The target is a cellulose binding domain-containing protein from an uncultured Acetatifactor sp.

Target sequence: MVTAKVVTSWESGGATYFQYDLTLSNETDTRQDGWTIRLTFSSDITLQNGWNGNYEVNGNVLTISSMDYNAKIEKGGSVDDVGFVIQTDADCTLGN

Starting antibody Fv, with each chain numbered sequentially: VH: EVKLLESGPGLVQPSQTLSLTCTVSGFPSENAVISWVRQPPGKGLEWIAAIFFMDHARYNSALKSRLSINRDTSKSQVFLKMNSLQTEDTAIYFCTRLTRFRGFGYWGPGTMVTVSS VL: DIQMTQSPPSLSASLGDKVTITCQASQDIDKFLAWYQQKPGKAPRQLIRYASTLSLGTPSRFSGSGSGRDFSFSISNVASEDIASYYCLQYDDDPTFGAGTKLEIK

Predicted structure:
Amino acid sequence: MVTAKVVTSWESGGATYFQYDLTLSNETDTRQDGWTIRLTFSSDITLQNGWNGNYEVNGNVLTISSMDYNAKIEKGGSVDDVGFVIQTDADCTLGN
Amino acid sequence: EVKLLESGPGLVQPSQTLSLTCTVSGFPSENAVISWVRQPPGKGLEWIAAIFFMDHARYNSALKSRLSINRDTSKSQVFLKMNSLQTEDTAIYFCTRLTRFRGFGYWGPGTMVTVSS
Amino acid sequence: DIQMTQSPPSLSASLGDKVTITCQASQDIDKFLAWYQQKPGKAPRQLIRYASTLSLGTPSRFSGSGSGRDFSFSISNVASEDIASYYCLQYDDDPTFGAGTKLEIK
């Protein structure tokens, strides 16, 4: 299960920024080995920085995939140190 | 291993400026949200400031006019300044790391600041 | 700002009792609430994060529950090492602490 939440937002130089943190929990009966997350926003985004993941942007879609060191998530375990900063329109929201 | 260590002047006089340093190790400091929390003797905990990515800063609304927070990522240090000190600013000042899902998970041991004539 | 109302301000308990501390937020904070134990002269130690998740090293006799605005923290089988002050923290927005609860043993 993936949960993404805004940490903070701000404006600088006429642009709007959001910082997100994510938590990934393995609620299955087996160890997960490698993960990929796709986040769809209500408008196009620009990635400013991302950590503890491999990040790709295609318009309004941010794809995040595991690093070697956090690819394995034991049964009942979680990865909760993944996060990023994006530049957006002021009204930009994370969709379902 | 995540470690946070505060340093400061100990004793300062009213109206002076407090300068505190938090030295961070065990994680990339440029990606960390570092916060300051204080506790006056015999009283509760009070969040005072945090520094976010791209040096975006947030401050306790009651103290905002007297505070500034900055970082030097090359030294893995975060700095807090508080102007116009009063005796009510006497407290232990803690440096802590803030994350969305853990809150304040890691704390320094704190540094005592006494504001007295 | 989000205000946290923590109750009670102090507790007196016997060894082996169960005690409960509550925090109420001035607005919905989802599960972004943590509980801290602080002994005199020490930094706070996080016991519970995300309302109900035990932090690493927290004994199972500690528990937390709640979401939204109403949160509870309990200690089962109170021991002498539990003499401390306890604080809730909301971190949904700019962080704010409850006023604290001092636990004493009779």
């Amino acid at each position: 299960m993936v949960t993404a939440k805004v940490v903070t937002s701000w404006e600088s130089g006429g642009a709007t920024y959001f910082q997100y943190d994510l938590t990934l929990s393995n609620e299955t009966d087996t160890r997960q080995d490698g993960w990929t997350i796709r986040l769809t926003f209500s408008s196009d985004i620009t990635l400013q920085n991302g950590w503890n993941g491999n990040y790709e942007v295609n318009g309004n879609v941010l794809t995040i995939s595991s690093m070697d060191y956090n690819a394995k998530i034991e049964k009942g375990g979680s990865v909760d140190d993944v996060g990023f900063v994006i530049q957006t329109d002021a009204d930009c929201t994370l969709g379902n | 291993e995540v470690k946070l260590l505060e340093s400061g002047p100990g004793l300062v006089q009213p109206s002076q400026t407090l300068s505190l340093t938090c030295t961070v190790s065990g994680f990339p400091s440029e990606n960390a949200v570092i916060s300051w929390v204080r506790q006056p003797p015999g009283k509760g905990l009070e969040w005072i400031a945090a520094i976010f990515f791209m040096d975006h800063a947030r401050y306790n609304s009651a103290l905002k006019s007297r505070l500034s927070i900055n970082r030097d990522t090359s030294k893995s240090q975060v700095f807090l300044k508080m102007n116009s000190l009063q005796t009510e600013d006497t407290a232990i000042y803690f440096c802590t790391r803030l994350t969305r899902f853990r809150g304040f998970g890691y704390w320094g041991p704190g540094t005592m600041v006494t504001v007295s004539s | 700002d989000i205000q946290m109302t923590q109750s009670p301000p102090s507790l007196s308990a016997s060894l082996g009792d169960k005690v409960t501390i509550t925090c109420q937020a001035s607005q919905d904070i989802d599960k972004f609430l943590a509980w801290y134990q602080q002994k005199p002269g020490k930094a706070p130690r996080q016991l519970i994060r995300y309302a109900s998740t035990l932090s690493l090293g927290t004994p199972s006799r500690f528990s937390g529950s709640g979401s939204g605005r109403d949160f509870s923290f309990s200690i089962s089988n109170v021991a002498s090492e539990d003499i401390a002050s306890y604080y809730c923290l909301q971190y949904d927005d700019d962080p704010t602490f409850g006023a604290g609860t001092k636990l004493e043993i009779k």

All structures and binding effects here are computed predictions, and none has been measured.

Problem: Heavy-chain L98, in CDR-H3, makes no steady contact with the target. Is the L98Y mutant predicted to bind more tightly than its parent, the starting design?

Solution: Yes, it is, and it becomes the new parent. The tyrosine only grazes target V7. Its longer reach may help, though so light a contact explains little.

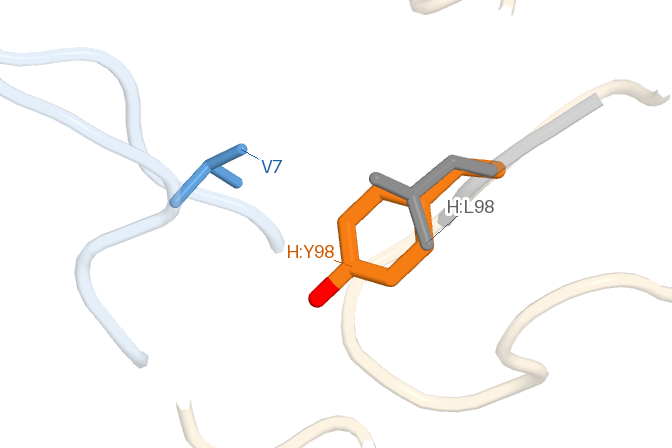
Heavy-chain L98Y beside target V7, with the old side chain gray, the new one orange and target residues blue. Only one of the repeated predictions is pictured each time, with dashes for its possible hydrogen bonds; the text follows the consensus of the predictions, so the two can differ.

Problem: Heavy-chain F52, in CDR-H2, rests against target V7 and T8. Heavy-chain R100, in CDR-H3, lies against target K5, V7 and D21 and hydrogen-bonds to V6 and D21. Would swapping the parent for F52Q+R100H improve predicted binding?

Solution: No, it is a large setback, and the mutant cannot be placed reliably on the target. Lost aromatic packing may be responsible, but the two substitutions cannot be separated.

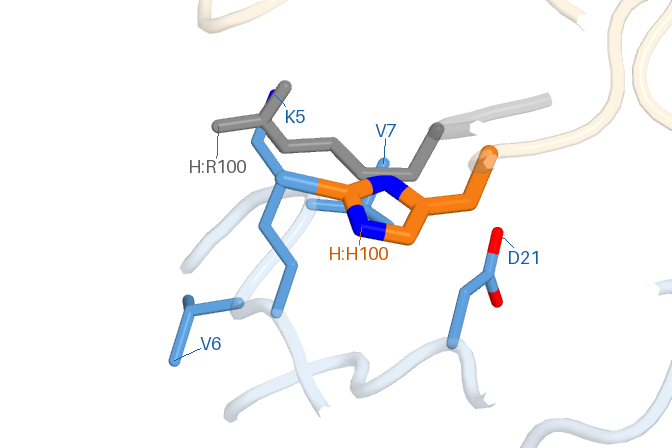
Heavy-chain R100H with target K5, V6, V7 and D21.

Problem: Light-chain A51, in CDR-L2, has no lasting target contact. Characterise the predicted outcome of A51T.

Solution: Predicted binding is about the same, and the parent stays. Threonine makes no steady contact either, so its extra bulk and hydroxyl probably go unused.

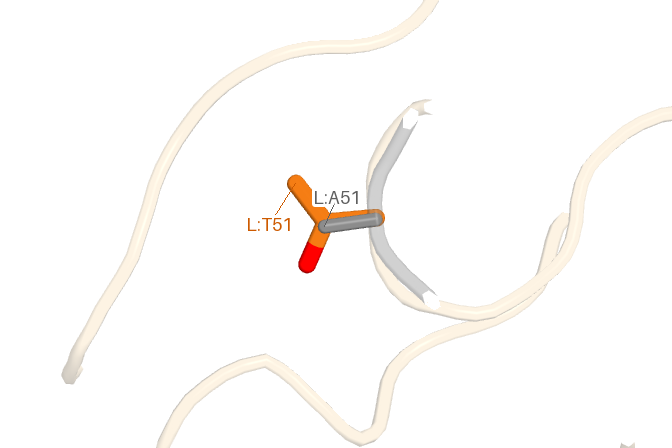
Light-chain A51T, with no target residue near enough to draw.

Problem: Heavy-chain F52 covers target V7 and T8. Is F52T alone expected to bind more tightly than the parent?

Solution: No, predicted binding is far weaker, with no dependable pose. A short, polar threonine probably cannot replace the broad nonpolar face that phenylalanine lays on this strand.

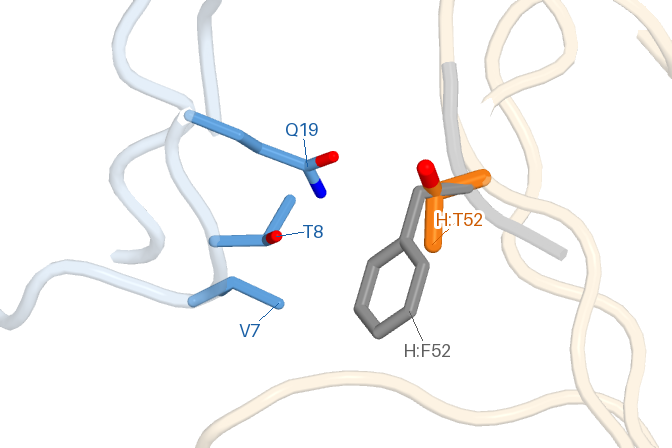
Heavy-chain F52T with target V7, T8 and Q19.

Problem: Light-chain L33, in CDR-L1, does not steadily touch the target. Would adopting L33F improve predicted binding?

Solution: No, it is a lateral change and is not kept. The phenylalanine also stays off the target, so its ring seems to add nothing to the interface.

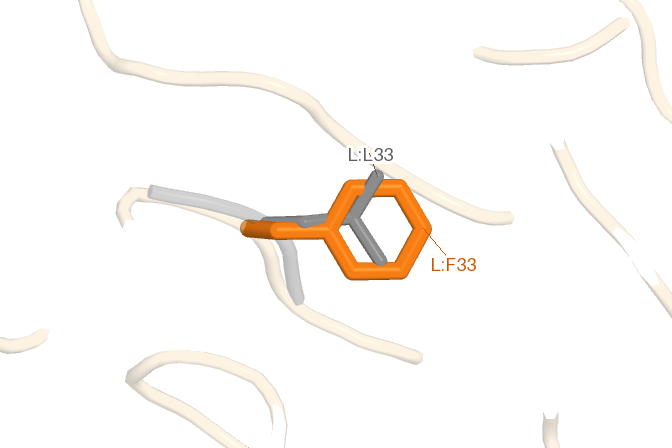
Light-chain L33F, with no target residue within drawing range.

Problem: In CDR-H1, heavy-chain E30 brushes target N49, and heavy-chain A32 has no steady contact. Characterise the predicted outcome of E30D+A32G.

Solution: Predicted binding improves, and this mutant becomes the parent. Neither new residue touches the target steadily, but heavy-chain R102 gains a salt bridge to target D81. The smaller residues may let the loops settle differently, though neither can be credited alone.

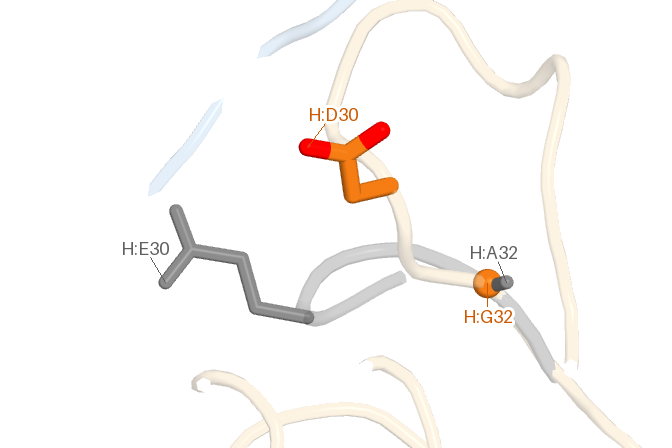
Heavy-chain E30D+A32G, with the old binder laid onto the new pose and no target residue close enough to show.

Problem: Heavy-chain F52 sits on target V7 and T8, while heavy-chain Y98 grazes V7. Is F52Y+Y98P predicted to bind more tightly than the parent?

Solution: No, it is predicted to be far weaker, and its position on the target is uncertain. The added hydroxyl may fit poorly, or proline may distort CDR-H3 while removing a useful tyrosine.

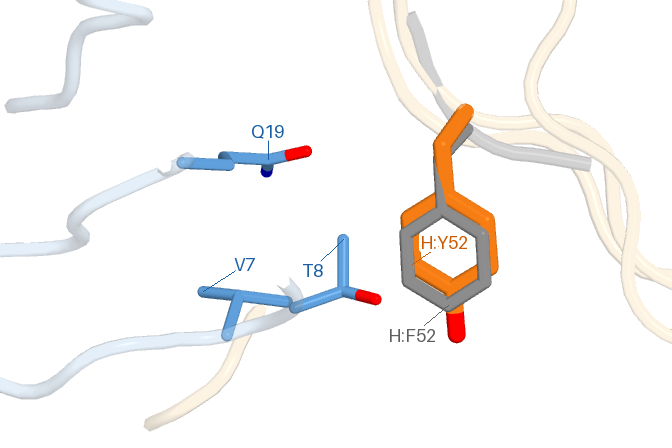
Heavy-chain F52Y with target V7, T8 and Q19.

Problem: Heavy-chain F101, in CDR-H3, spreads across target T3, K5, D21, L22 and T23. Would switching to F101L improve predicted binding?

Solution: No, it is a large setback, and no convincing complex emerges. Leucine is also hydrophobic, so the likely loss is the wide, flat ring that spans neighbouring target strands.

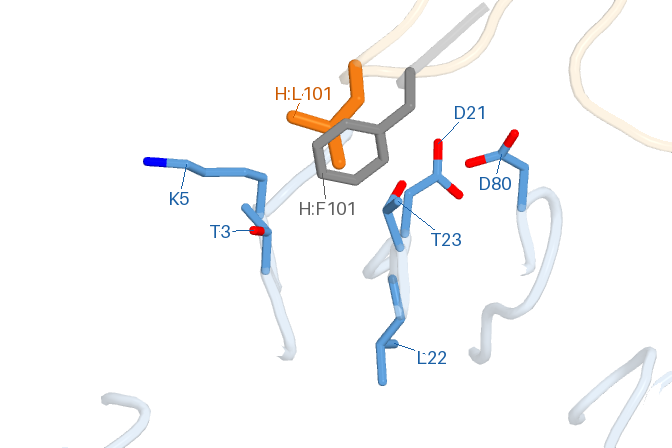
Heavy-chain F101L with target T3, K5, D21, L22, T23 and D80.

Problem: Heavy-chain H56, in CDR-H2, lies against target T8 and W10 and hydrogen-bonds to T8. Light-chain framework residue R49 forms a salt bridge with target D80. Characterise the predicted outcome of heavy-chain H56I + light-chain R49Y.

Solution: Predicted binding is severely impaired. Isoleucine keeps target W10 but loses T8. Tyrosine touches and hydrogen-bonds to target D80 without a charge, and the bridge from heavy-chain R102 to target D81 disappears. Lost charge pairing, lost T8 contact or both could explain the drop.

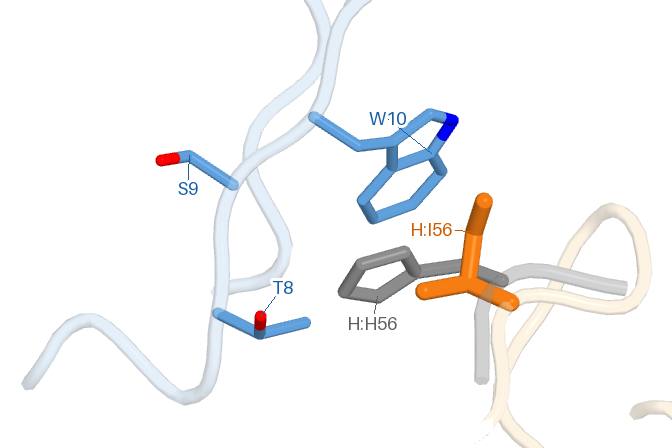
Heavy-chain H56I with target T8, S9 and W10.

Problem: Heavy-chain R100 leans on target V7 and D21, hydrogen-bonds to the V6 backbone, and bonds to D21 through its own backbone. Is R100G expected to bind more tightly than the parent?

Solution: Yes, predicted binding is far tighter, making this the new parent. The glycine backbone hydrogen-bonds to target K5 and D21. Heavy-chain Y98 and the backbone of light-chain Y91 also bond to K5, and heavy-chain F101 reaches target A4, although light-chain D30 loses its salt bridge to K5. Removing a bulky side chain probably lets the loop sit closer and makes room for that lysine.

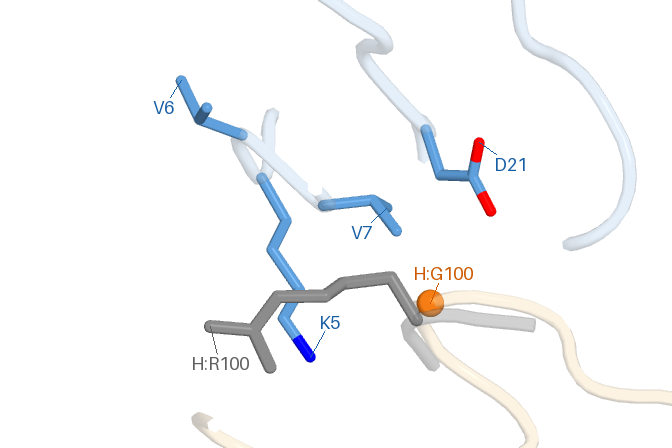
Heavy-chain R100G with target K5, V6, V7 and D21.

Problem: Heavy-chain F52 contacts target V7 and T8, whereas heavy-chain R58, in the same loop, has no steady partner on the target. Would F52E+R58S improve on the parent's predicted binding?

Solution: No, it is a large setback. Glutamate touches only target T8, and serine makes no steady contact. Heavy-chain H56 loses target T8 and heavy-chain Y98 loses target V7, while heavy-chain R102 gains a bridge to target D80. Given F52T, the missing ring is the likelier cause.

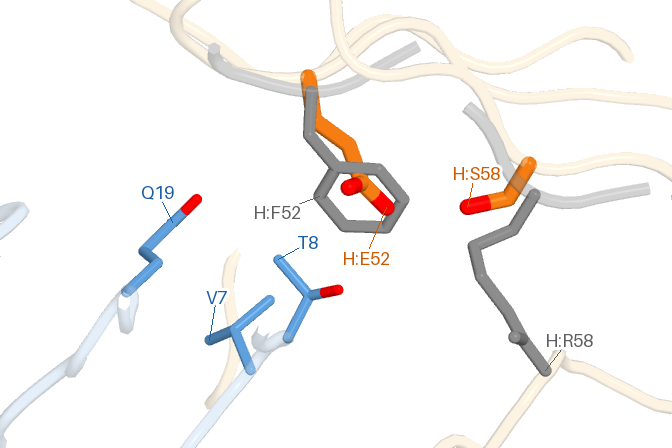
Heavy-chain F52E+R58S with target V7, T8 and Q19.

Problem: Heavy-chain H56 engages target T8 and W10, and heavy-chain R58 has no lasting contact. Characterise the predicted outcome of H56L+R58Q.

Solution: Predicted binding is impaired. Leucine holds target W10 but gives up T8, which glutamine only skims, and heavy-chain Y98 slips off target V7. As with isoleucine, a branched side chain seems a poor replacement for the ring, though the second substitution may contribute.

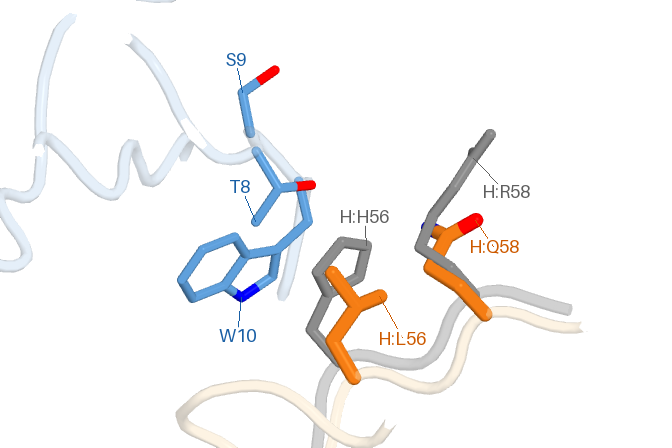
Heavy-chain H56L+R58Q with target T8, S9 and W10.

Problem: Light-chain F32, in CDR-L1, rests on target K5, which light-chain D92, in CDR-L3, touches faintly. Is F32W+D92E predicted to bind more tightly than the parent?

Solution: No, predicted binding is weaker. Tryptophan still meets target K5 and the glutamate backbone bonds to it, but heavy-chain G100 loses its bond to that lysine. Heavy-chain F53 trades target Q19 and W51 for N49. The larger pair may nudge the whole binder out of position.

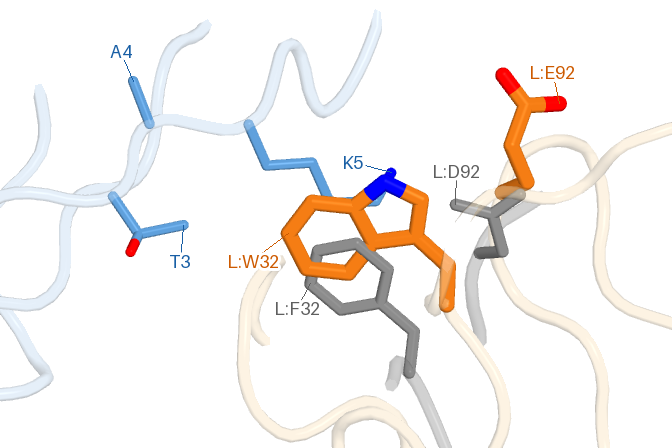
Light-chain F32W+D92E with target T3, A4 and K5.

Problem: The backbone of heavy-chain G100 hydrogen-bonds to target K5 and D21, and that of light-chain Y91, in CDR-L3, bonds to K5. Would heavy-chain G100D + light-chain Y91N improve predicted binding?

Solution: No, it is a large setback, with no trustworthy binding arrangement. Aspartate may crowd the site and repel target D21, and losing the tyrosine ring could also unsettle the loops.

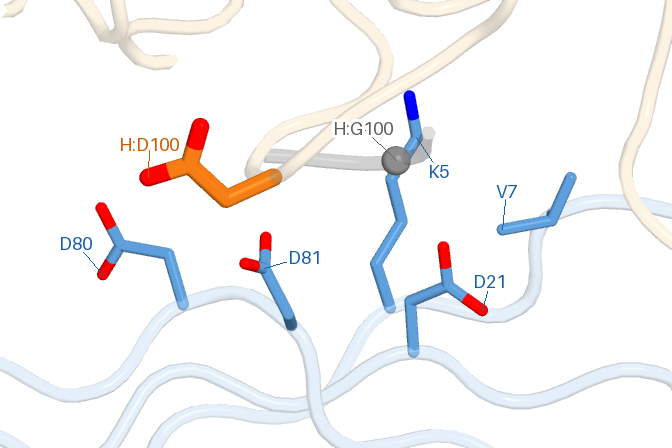
Heavy-chain G100D, laid onto the parent's pose, with target K5, V7, D21, D80 and D81.

Problem: Heavy-chain G100 meets target K5 and D21 through backbone hydrogen bonds alone. Characterise the predicted outcome of G100F.

Solution: Predicted binding is greatly impaired. Phenylalanine lies against target K5, V7 and D21, keeping only the backbone bond to D21. Heavy-chain N31 gains target W51, but heavy-chain Y98 loses target K5 and V7, and heavy-chain F101 loses target A4. Like arginine, the ring probably props the loop away from its closest fit.

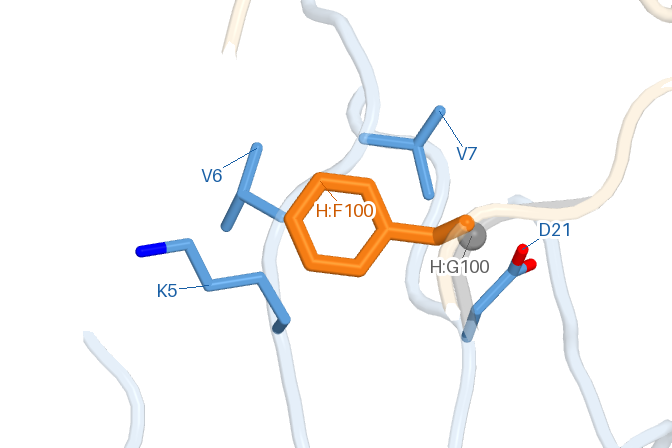
Heavy-chain G100F with target K5, V6, V7 and D21.

Problem: Heavy-chain H56 touches target T8 and W10 and hydrogen-bonds to T8. Light-chain D93, in CDR-L3, has no steady contact. Is heavy-chain H56Y + light-chain D93S expected to bind more tightly than the parent?

Solution: No, predicted binding is essentially unchanged, so the parent stays. Serine remains off the target, while tyrosine covers target T8 and W10 without the hydrogen bond. A ring spanning both residues may matter more than that bond.

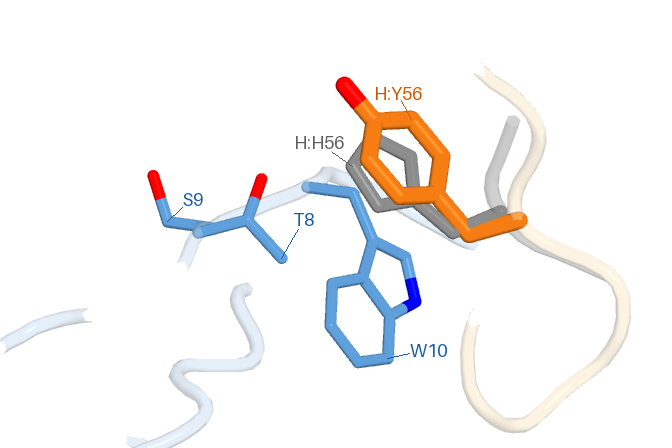
Heavy-chain H56Y with target T8, S9 and W10.

Problem: Heavy-chain F52 lies over target V7 and T8. Would replacing the parent with F52L improve predicted binding?

Solution: No, it is a large setback. Leucine keeps target T8 but misses V7, and heavy-chain Y98 loses V7 too. Hydrophobicity alone seems insufficient without phenylalanine's size and shape.

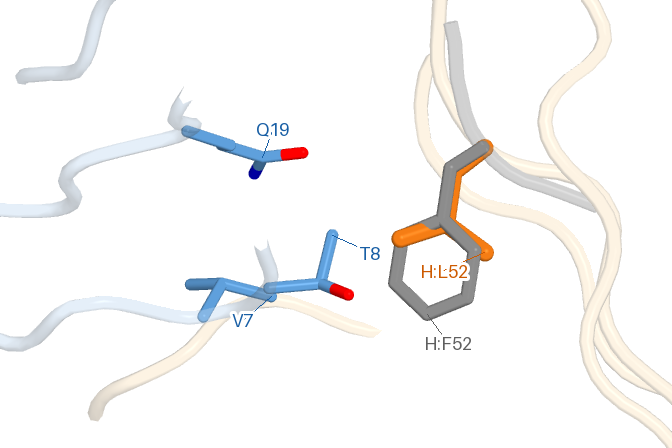
Heavy-chain F52L with target V7, T8 and Q19.

The best design carries heavy-chain E30D+A32G+L98Y+R100G. It has a confidently modelled interface and is predicted to bind far better than the starting design.

Final sequence: VH: EVKLLESGPGLVQPSQTLSLTCTVSGFPSDNGVISWVRQPPGKGLEWIAAIFFMDHARYNSALKSRLSINRDTSKSQVFLKMNSLQTEDTAIYFCTRYTGFRGFGYWGPGTMVTVSS VL: DIQMTQSPPSLSASLGDKVTITCQASQDIDKFLAWYQQKPGKAPRQLIRYASTLSLGTPSRFSGSGSGRDFSFSISNVASEDIASYYCLQYDDDPTFGAGTKLEIK

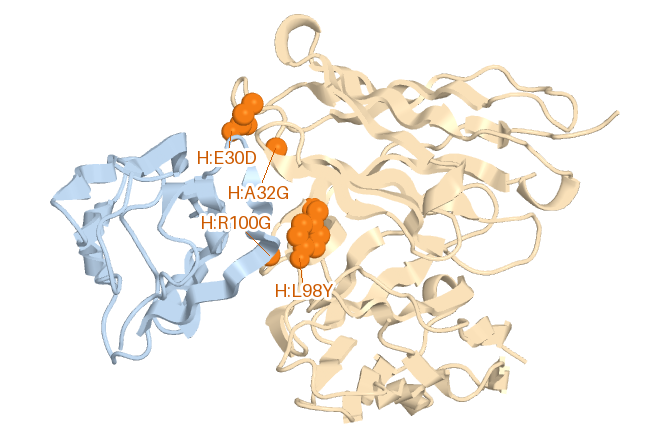
The final complex, with the target pale blue, the binder pale orange and side chains that differ from the start as orange spheres.

For this target, the predictions favor flat rings laid across its strands: heavy-chain F52 over target V7 and T8, heavy-chain F101 across target T3 to K5 and D21 to T23, and histidine or tyrosine at heavy-chain 56 over target T8 and W10. They favor glycine at heavy-chain 100, with heavy-chain Y98, light-chain F32 and the light-chain Y91 backbone gathered around target K5. Heavy-chain D30 with G32 is also favored, and D30 hydrogen-bonds to target N49 in the final model.

Less directly tested are the positive charges of light-chain R49 and heavy-chain R102, which pair with target D80 and D81. Heavy-chain F53, on target Q19, W51 and V85, and heavy-chain M54, on target W10 and Y17, add nonpolar contact but were never varied. The predictions argue against replacing the key rings with aliphatic or small polar side chains, and against bulk at heavy-chain 100.